# Designing a minibinder against a DUF3786 domain-containing protein

The target is a DUF3786 domain-containing protein from Eubacteriales.

Target sequence: MPVVENNKEMVPFEHYIGLFKNIDPEEAAQRCGVKYDAEAGVFTMRLLYSDYEITWPEFSIRSANEKGIALKSLPAQMLLIRFLLEGKASRGSGNFVTYREMPWGDVYLKPFTGRCLTRAAFTFGTRIEAFKAAIENSPFIPLKNGDAACQIEVMPGYDVRIIVWEGDDEFPPNAQILFSDNFPEAFSAEDRTVVGDIFITDLKFRM

Starting binder sequence: GESFFEYILNNKPYLEDLLDDVVGEGAHEKIDFEELGKVEATEDAMIANFEKYLIITPEQREEIRKALKTYLKGFRFLQRQ

Computed backbone of the complex, before any changes:
Amino acid sequence: MPVVENNKEMVPFEHYIGLFKNIDPEEAAQRCGVKYDAEAGVFTMRLLYSDYEITWPEFSIRSANEKGIALKSLPAQMLLIRFLLEGKASRGSGNFVTYREMPWGDVYLKPFTGRCLTRAAFTFGTRIEAFKAAIENSPFIPLKNGDAACQIEVMPGYDVRIIVWEGDDEFPPNAQILFSDNFPEAFSAEDRTVVGDIFITDLKFRM
Amino acid sequence: GESFFEYILNNKPYLEDLLDDVVGEGAHEKIDFEELGKVEATEDAMIANFEKYLIITPEQREEIRKALKTYLKGFRFLQRQ
């Protein structure tokens, strides 16, 4: 029986590449609060503390230090492209919300739970000391919630919080992910799940 | 509550990571997770299913077993809800 397919990612990716070619890059840069060098045809965008150069109108991506999840992750690349298409510069009010509370969150909660919450719980909750060490050796902001927690800037003005409970003999490990309340301004329900997937993968590699 | 079959299918992203981390990149691609969801909800049954399609050393098997104990604790916790 088939698993959740990457084919959906490839079809949407090609679609968004086509839309990307037709944007007004100066309008997109101003709306999104990113730099665009018109002489070079290059956007500079930040994702998970890495800076990327993205060429326009022909999409290509690189980073100054040859590191960063978006160099090889098609979902991360699509997230950056979609931000240039539909996103905007924004800042949360200081309130953080659950996935469920945001538009379409109830409808897509089950996929988000498996792809993000349960994945985080078993990955980090079973290795809580390694997770704490990863937070300590990162640019993330430690929080005092749960057994270990931090706040992570996904993109400028868009933050997430992850809280992990180790569990014990009776209780399994658990995790919560919270989003700054401005996420719906730029990120669809699928985008928010992709955000979770991406930063969990990034955190895992820091362990 | 949620059946073991549903639990496997809903929460397979972690299992995919586990197999790739312990056995090798791409190992999860050899596993049919619908087939896995039909075995008994025990570490031994799940590992037996993995061993149909993967070569697993004794050390890898023990590492997987420990991880599956916690994973199955999650399933049993939901059954009590």

All structures and binding effects described here are computed predictions, not laboratory measurements.

## Round 1: Pro13Trp

Pro13, in the binder's helix 2, rests against the target's helical Gly114 and Arg115. Pro13Trp is predicted to be favorable for binding, and the variant becomes the working design. Tryptophan touches the same residues, so its broad ring may simply cover more of the surface that glycine leaves exposed.

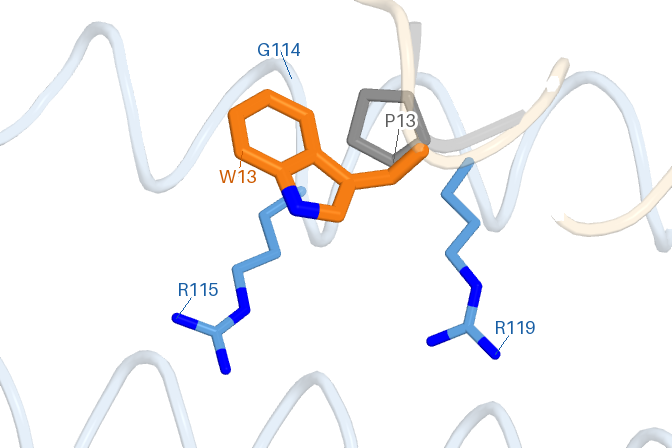
Pro13Trp beside target Gly114, Arg115 and Arg119, with the old side chain gray, the new one orange and target residues blue. Dashes in these pictures mark polar contacts in a single prediction; the text follows the consensus of the predictions, so the two can differ.

## Round 2: Tyr14Phe/Lys73Arg/Phe77Met/Arg80Lys

Binder Tyr14, in helix 2, contacts target Phe122. From helix 5, Lys73 hydrogen-bonds to the backbone of target Asp168, Lys73 and Phe77 lie against target Phe171 and Pro172, and Arg80 grazes target Glu170.

Owing to these replacements, the modelled complex weakens sharply, and they are dropped. No reliable binding arrangement emerges. Each change looks conservative, and none can be blamed individually.

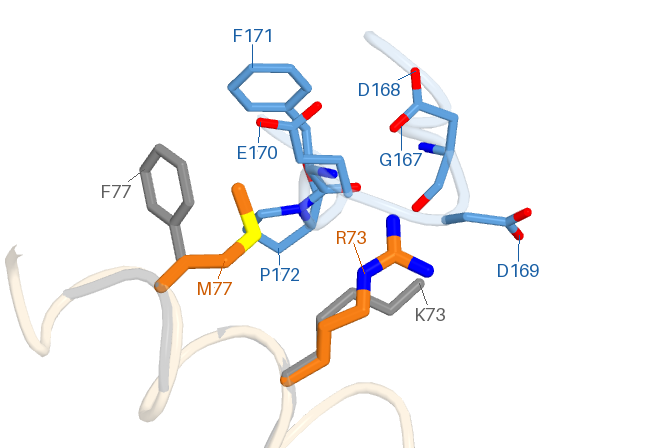
Lys73Arg and Phe77Met, overlaid on the earlier design's pose, beside target Gly167 through Pro172.

## Round 3: Phe5Ala

Phe5, in the binder's helix 1, makes no lasting contact with the target. The Phe5Ala variant is predicted to bind about the same, so the working design is unchanged. Alanine makes no lasting contact either, consistent with a position outside the interface.

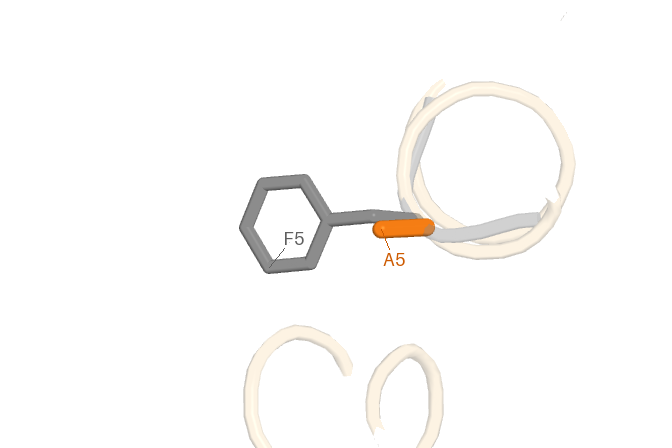
Phe5Ala, with no target residue near enough to draw.

## Round 4: Phe5Ala/Lys12Pro/Thr70Trp/Leu78Ala

Binder Thr70, in helix 5, sits against target Phe122, Thr126 and Pro173. Phe5, Lys12 and Leu78, in binder helices 1, 2 and 5, have no persistent target partners.

The combination is favorable for predicted binding, and all four replacements enter the working design. Trp70 keeps threonine's contacts and also reaches target Gly167 and Asp168, while binder Lys73 gains a hydrogen bond to the backbone of target Asp169. The other new residues stay off the interface. The larger ring plausibly fills space between the target's helix and loop, but its contribution is not isolated.

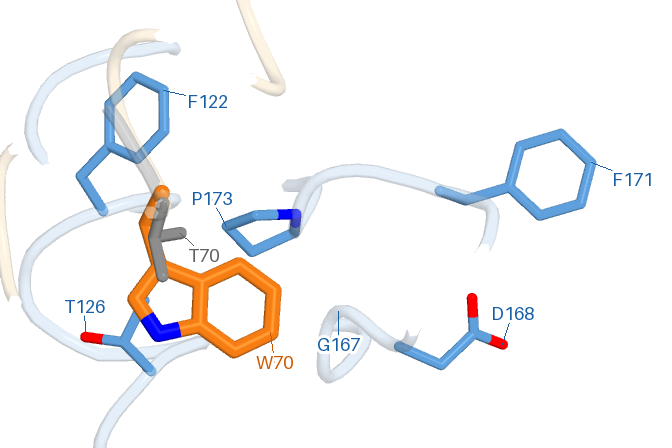
Thr70Trp among target Phe122, Thr126, Gly167, Asp168, Phe171 and Pro173.

## Round 5: Lys73Glu

Binder Lys73 now hydrogen-bonds to the backbone of target Asp168 and Asp169 and lies along Phe171 and Pro172 in the same loop. Owing to Lys73Glu, the predicted complex weakens greatly, so lysine stays. The variant cannot be placed with confidence. Glutamate cannot donate hydrogen bonds to backbone carbonyls, and this acidic loop probably repels it.

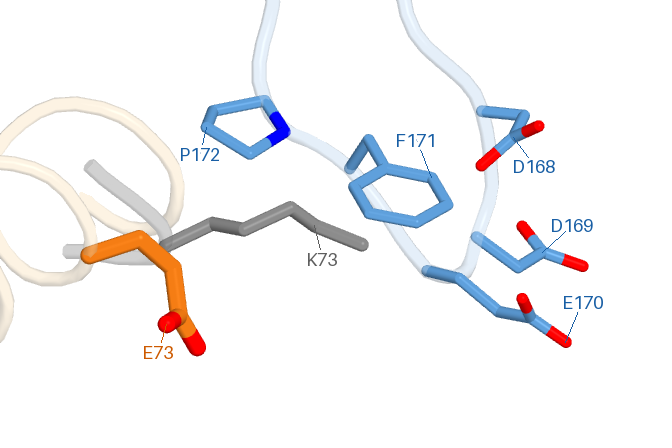
Lys73Glu beside target Asp168, Asp169, Glu170, Phe171 and Pro172.

## Round 6: Trp13Tyr

Binder Trp13 covers target Gly114 and Arg115. With tyrosine there, the design is expected to bind much worse, and tryptophan is retained.

Tyr13 keeps those partners and adds target Arg119, while binder Tyr14 and Asp17 gain packing against target Thr123 and Lys204, respectively. These contacts do not explain the loss. Perhaps the particular size and shape of the indole matter more than aromatic character alone.

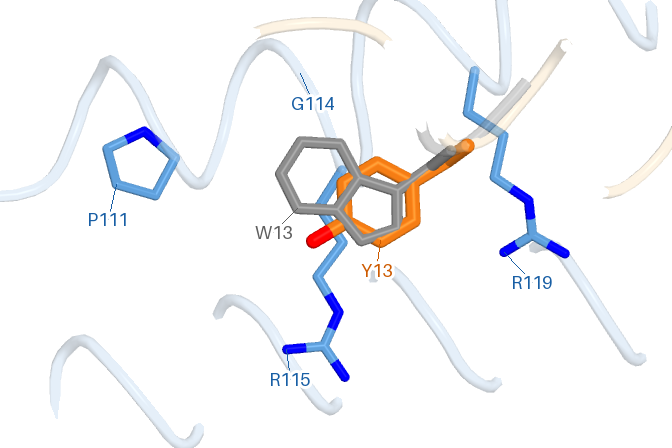
Trp13Tyr near target Pro111, Gly114, Arg115 and Arg119.

## Round 7: Asn10Ala/Asn11His/Asp17Gln/Phe77Trp

Binder Asn10, in helix 1, touches target Lys110, and Asn11, in the following loop, hydrogen-bonds to target Thr118. Asp17, in helix 2, forms salt bridges with target Arg119 and Lys204, while binder Phe77 meets target Phe171 and Pro172.

This set is strongly unfavorable for computed binding and is discarded. There is no dependable pose to inspect. Lost charge pairing, a disturbed hydrogen bond or crowding by tryptophan could each contribute.

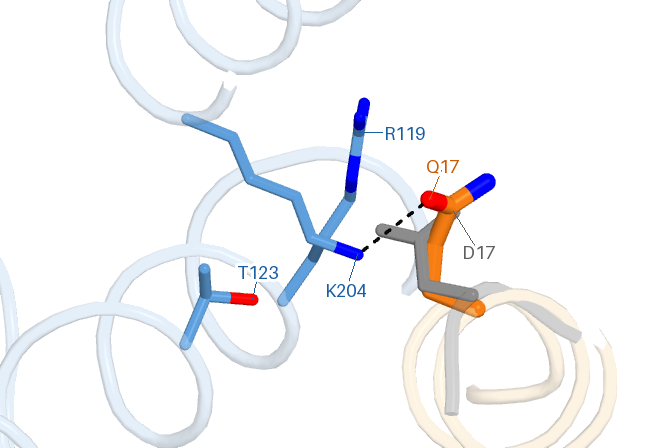
Asp17Gln near target Arg119, Thr123 and Lys204.

## Round 8: Tyr71Arg

Tyr71, in the binder's helix 5, leans on target Phe122. Owing to Tyr71Arg, the modelled complex weakens severely, and tyrosine remains. The binder no longer settles into a trustworthy position. Phe122 also contacts binder Tyr14 and Trp70, and a flexible, charged side chain probably suits this aromatic cluster poorly.

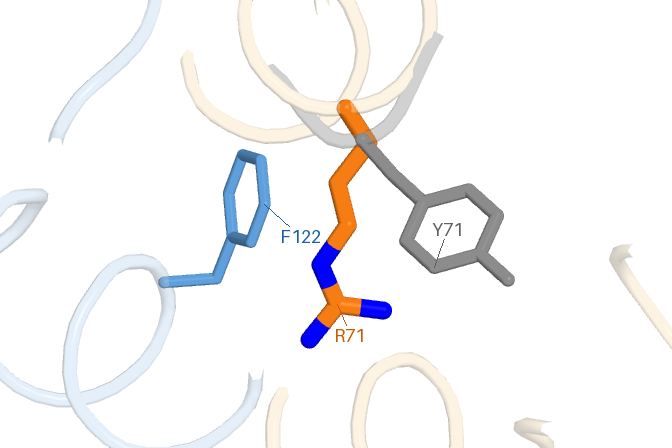
Tyr71Arg next to target Phe122.

## Round 9: Gly74Trp

Binder Gly74, also in helix 5, just brushes target Phe122 and Pro172. As for the Gly74Trp variant, it is predicted to bind far worse and is set aside. Its placement on the target is uncertain. The likely trouble is steric: glycine lets the helix approach closely, leaving little room for an indole.

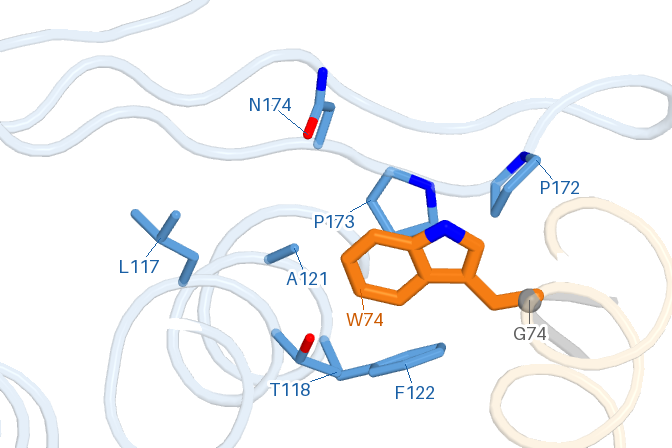
Gly74Trp amid target residues including Thr118, Ala121, Phe122, Pro172 and Pro173.

## Round 10: Asp17Asn

Binder Asp17 pairs with target Arg119 and Lys204, and asparagine offers nearly the same shape without the charge. Asp17Asn is highly unfavorable for predicted binding, so aspartate is kept. No convincing complex forms in the prediction, which suggests that the negative charge itself anchors helix 2 to this basic patch.

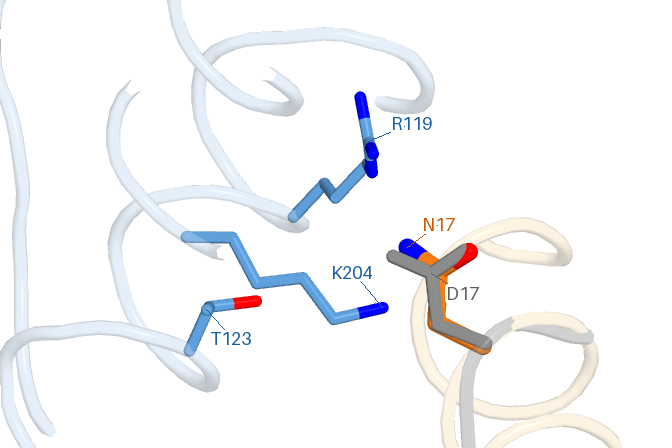
Asp17Asn, overlaid on the earlier design's pose, near target Arg119, Thr123 and Lys204.

## Round 11: Asp17Glu

This replacement preserves the charge that binder Asp17 presents to target Arg119 and Lys204 and adds a methylene. Owing to Asp17Glu, the computed complex weakens, though less than with asparagine, and the working design stands.

Glu17 retains the salt bridges and packs against Lys204, but binder Asn10 loses touch with target Lys110. The longer side chain may nudge the binder out of register, so reach seems to matter alongside charge.

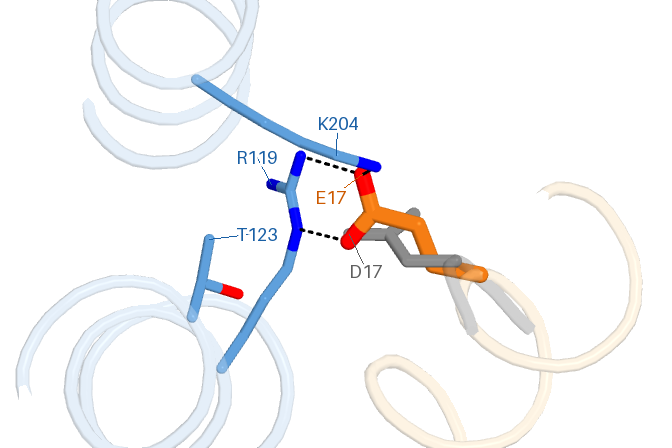
Asp17Glu with target Arg119, Thr123 and Lys204.

## Round 12: Asn11Leu/Tyr14Phe/Lys73Glu/Phe77Leu

Binder Asn11 hydrogen-bonds to target Thr118, Tyr14 meets target Phe122, and Lys73 and Phe77 hold the target's acidic loop. This variant is expected to bind much more weakly and goes no further. It has no well-defined pose. Lys73Glu is very damaging alone and could account for the result, so we learn little about its companions.

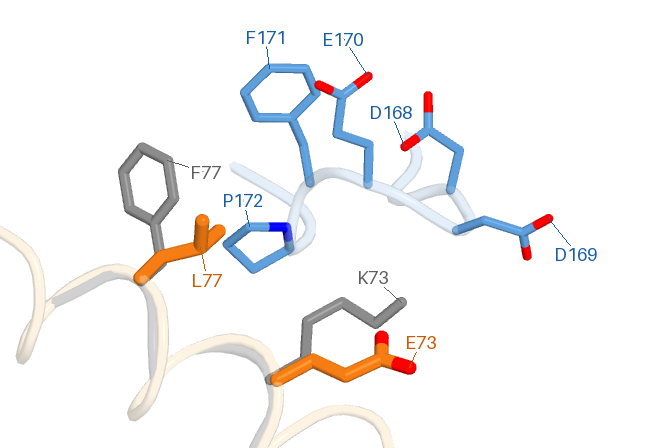
Lys73Glu and Phe77Leu, overlaid on the earlier design's pose, beside target Asp168 through Pro172.

## Round 13: Asp21Ala

Binder Asp21, one turn along helix 2 from Asp17, forms a salt bridge with target Lys204. Asp21Ala is unfavorable for modelled binding and is not adopted. Alanine has no stable target contact, so the missing bridge is the likely cost. The penalty is smaller than for neutralizing Asp17, suggesting a supporting role.

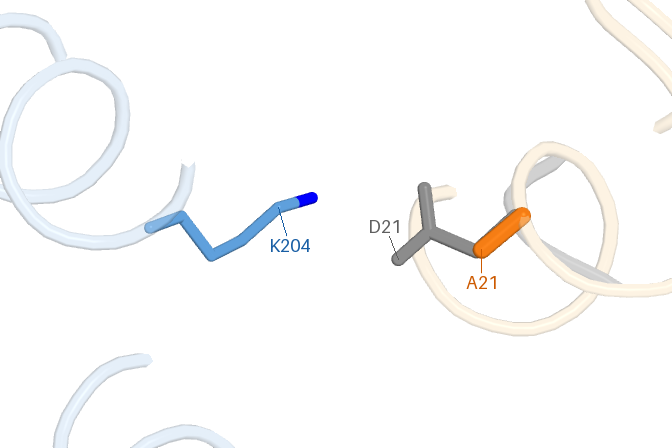
Asp21Ala opposite target Lys204.

## Round 14: Ile55Glu

Ile55 lies in a binder loop with no sustained target contact. Owing to Ile55Glu, the predicted complex strengthens, and the replacement joins the working design. Glu55 does not engage the target either, so contacts leave the gain unexplained. A polar residue may simply suit this loop better.

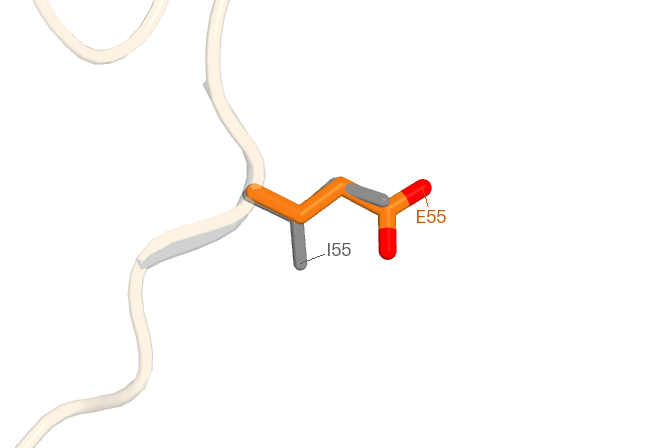
Ile55Glu, with no target residue close enough to show.

## Round 15: Asp17Thr/Lys73Arg/Phe77Asp/Arg80Gln

Binder Asp17 bridges to target Arg119 and Lys204, Lys73 and Phe77 engage the target's acidic loop, and Arg80 skims target Glu170. The variant is predicted to bind far worse, leaving the working design as it is.

No credible docking is found. Removing the charge at position 17 and putting a carboxylate beside the acidic loop are both plausible causes, but the effects cannot be separated.

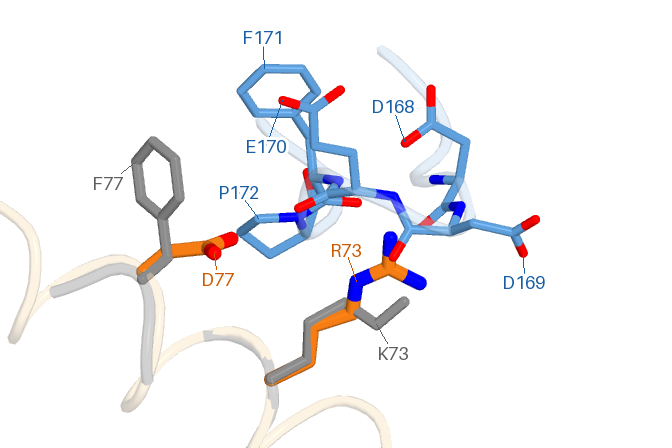
Lys73Arg and Phe77Asp, overlaid on the earlier design's pose, beside target Asp168 through Pro172.

## The final design

The best design overall carries Phe5Ala/Lys12Pro/Pro13Trp/Ile55Glu/Thr70Trp/Leu78Ala. It is predicted to bind far better than the starting binder, with a confidently modelled interface.

Final binder sequence: GESFAEYILNNPWYLEDLLDDVVGEGAHEKIDFEELGKVEATEDAMIANFEKYLEITPEQREEIRKALKWYLKGFRFAQRQ

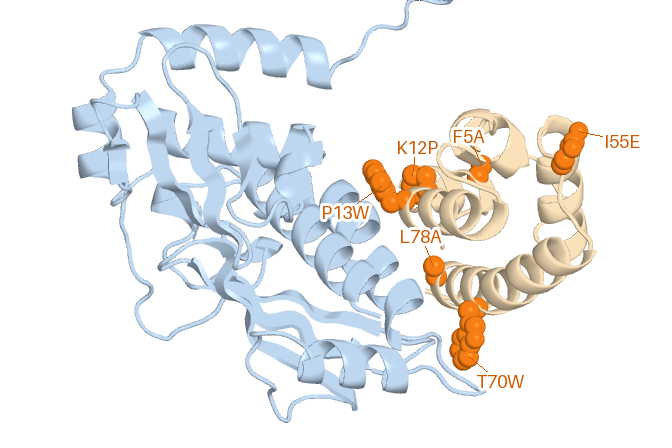
The whole final complex, with the target pale blue, the binder pale orange and side chains that differ from the start as orange spheres.

## What this target wants from a binder

Along binder helix 2, the predictions favor negative charge facing target Arg119 and Lys204: aspartate above all at position 17, supported by Asp21. They prefer tryptophan at position 13, over target Gly114 and Arg115, to either proline or tyrosine. Nearby, binder Asn10 and Asn11 contact target Lys110 and Thr118, though neither is tested alone.

Around target Phe122, the favored design places aromatic side chains at positions 14, 70 and 71, with the most direct evidence for Tyr71. Against the target's acidic loop, it uses Lys73 to donate hydrogen bonds to the backbone and Phe77 to cover target Phe171 and Pro172. Away from the interface, binder Glu55 is favored for unclear reasons.

The predictions argue against neutralizing either aspartate, lengthening Asp17, reversing the charge of Lys73, putting arginine at position 71, or crowding position 74 with a bulky side chain.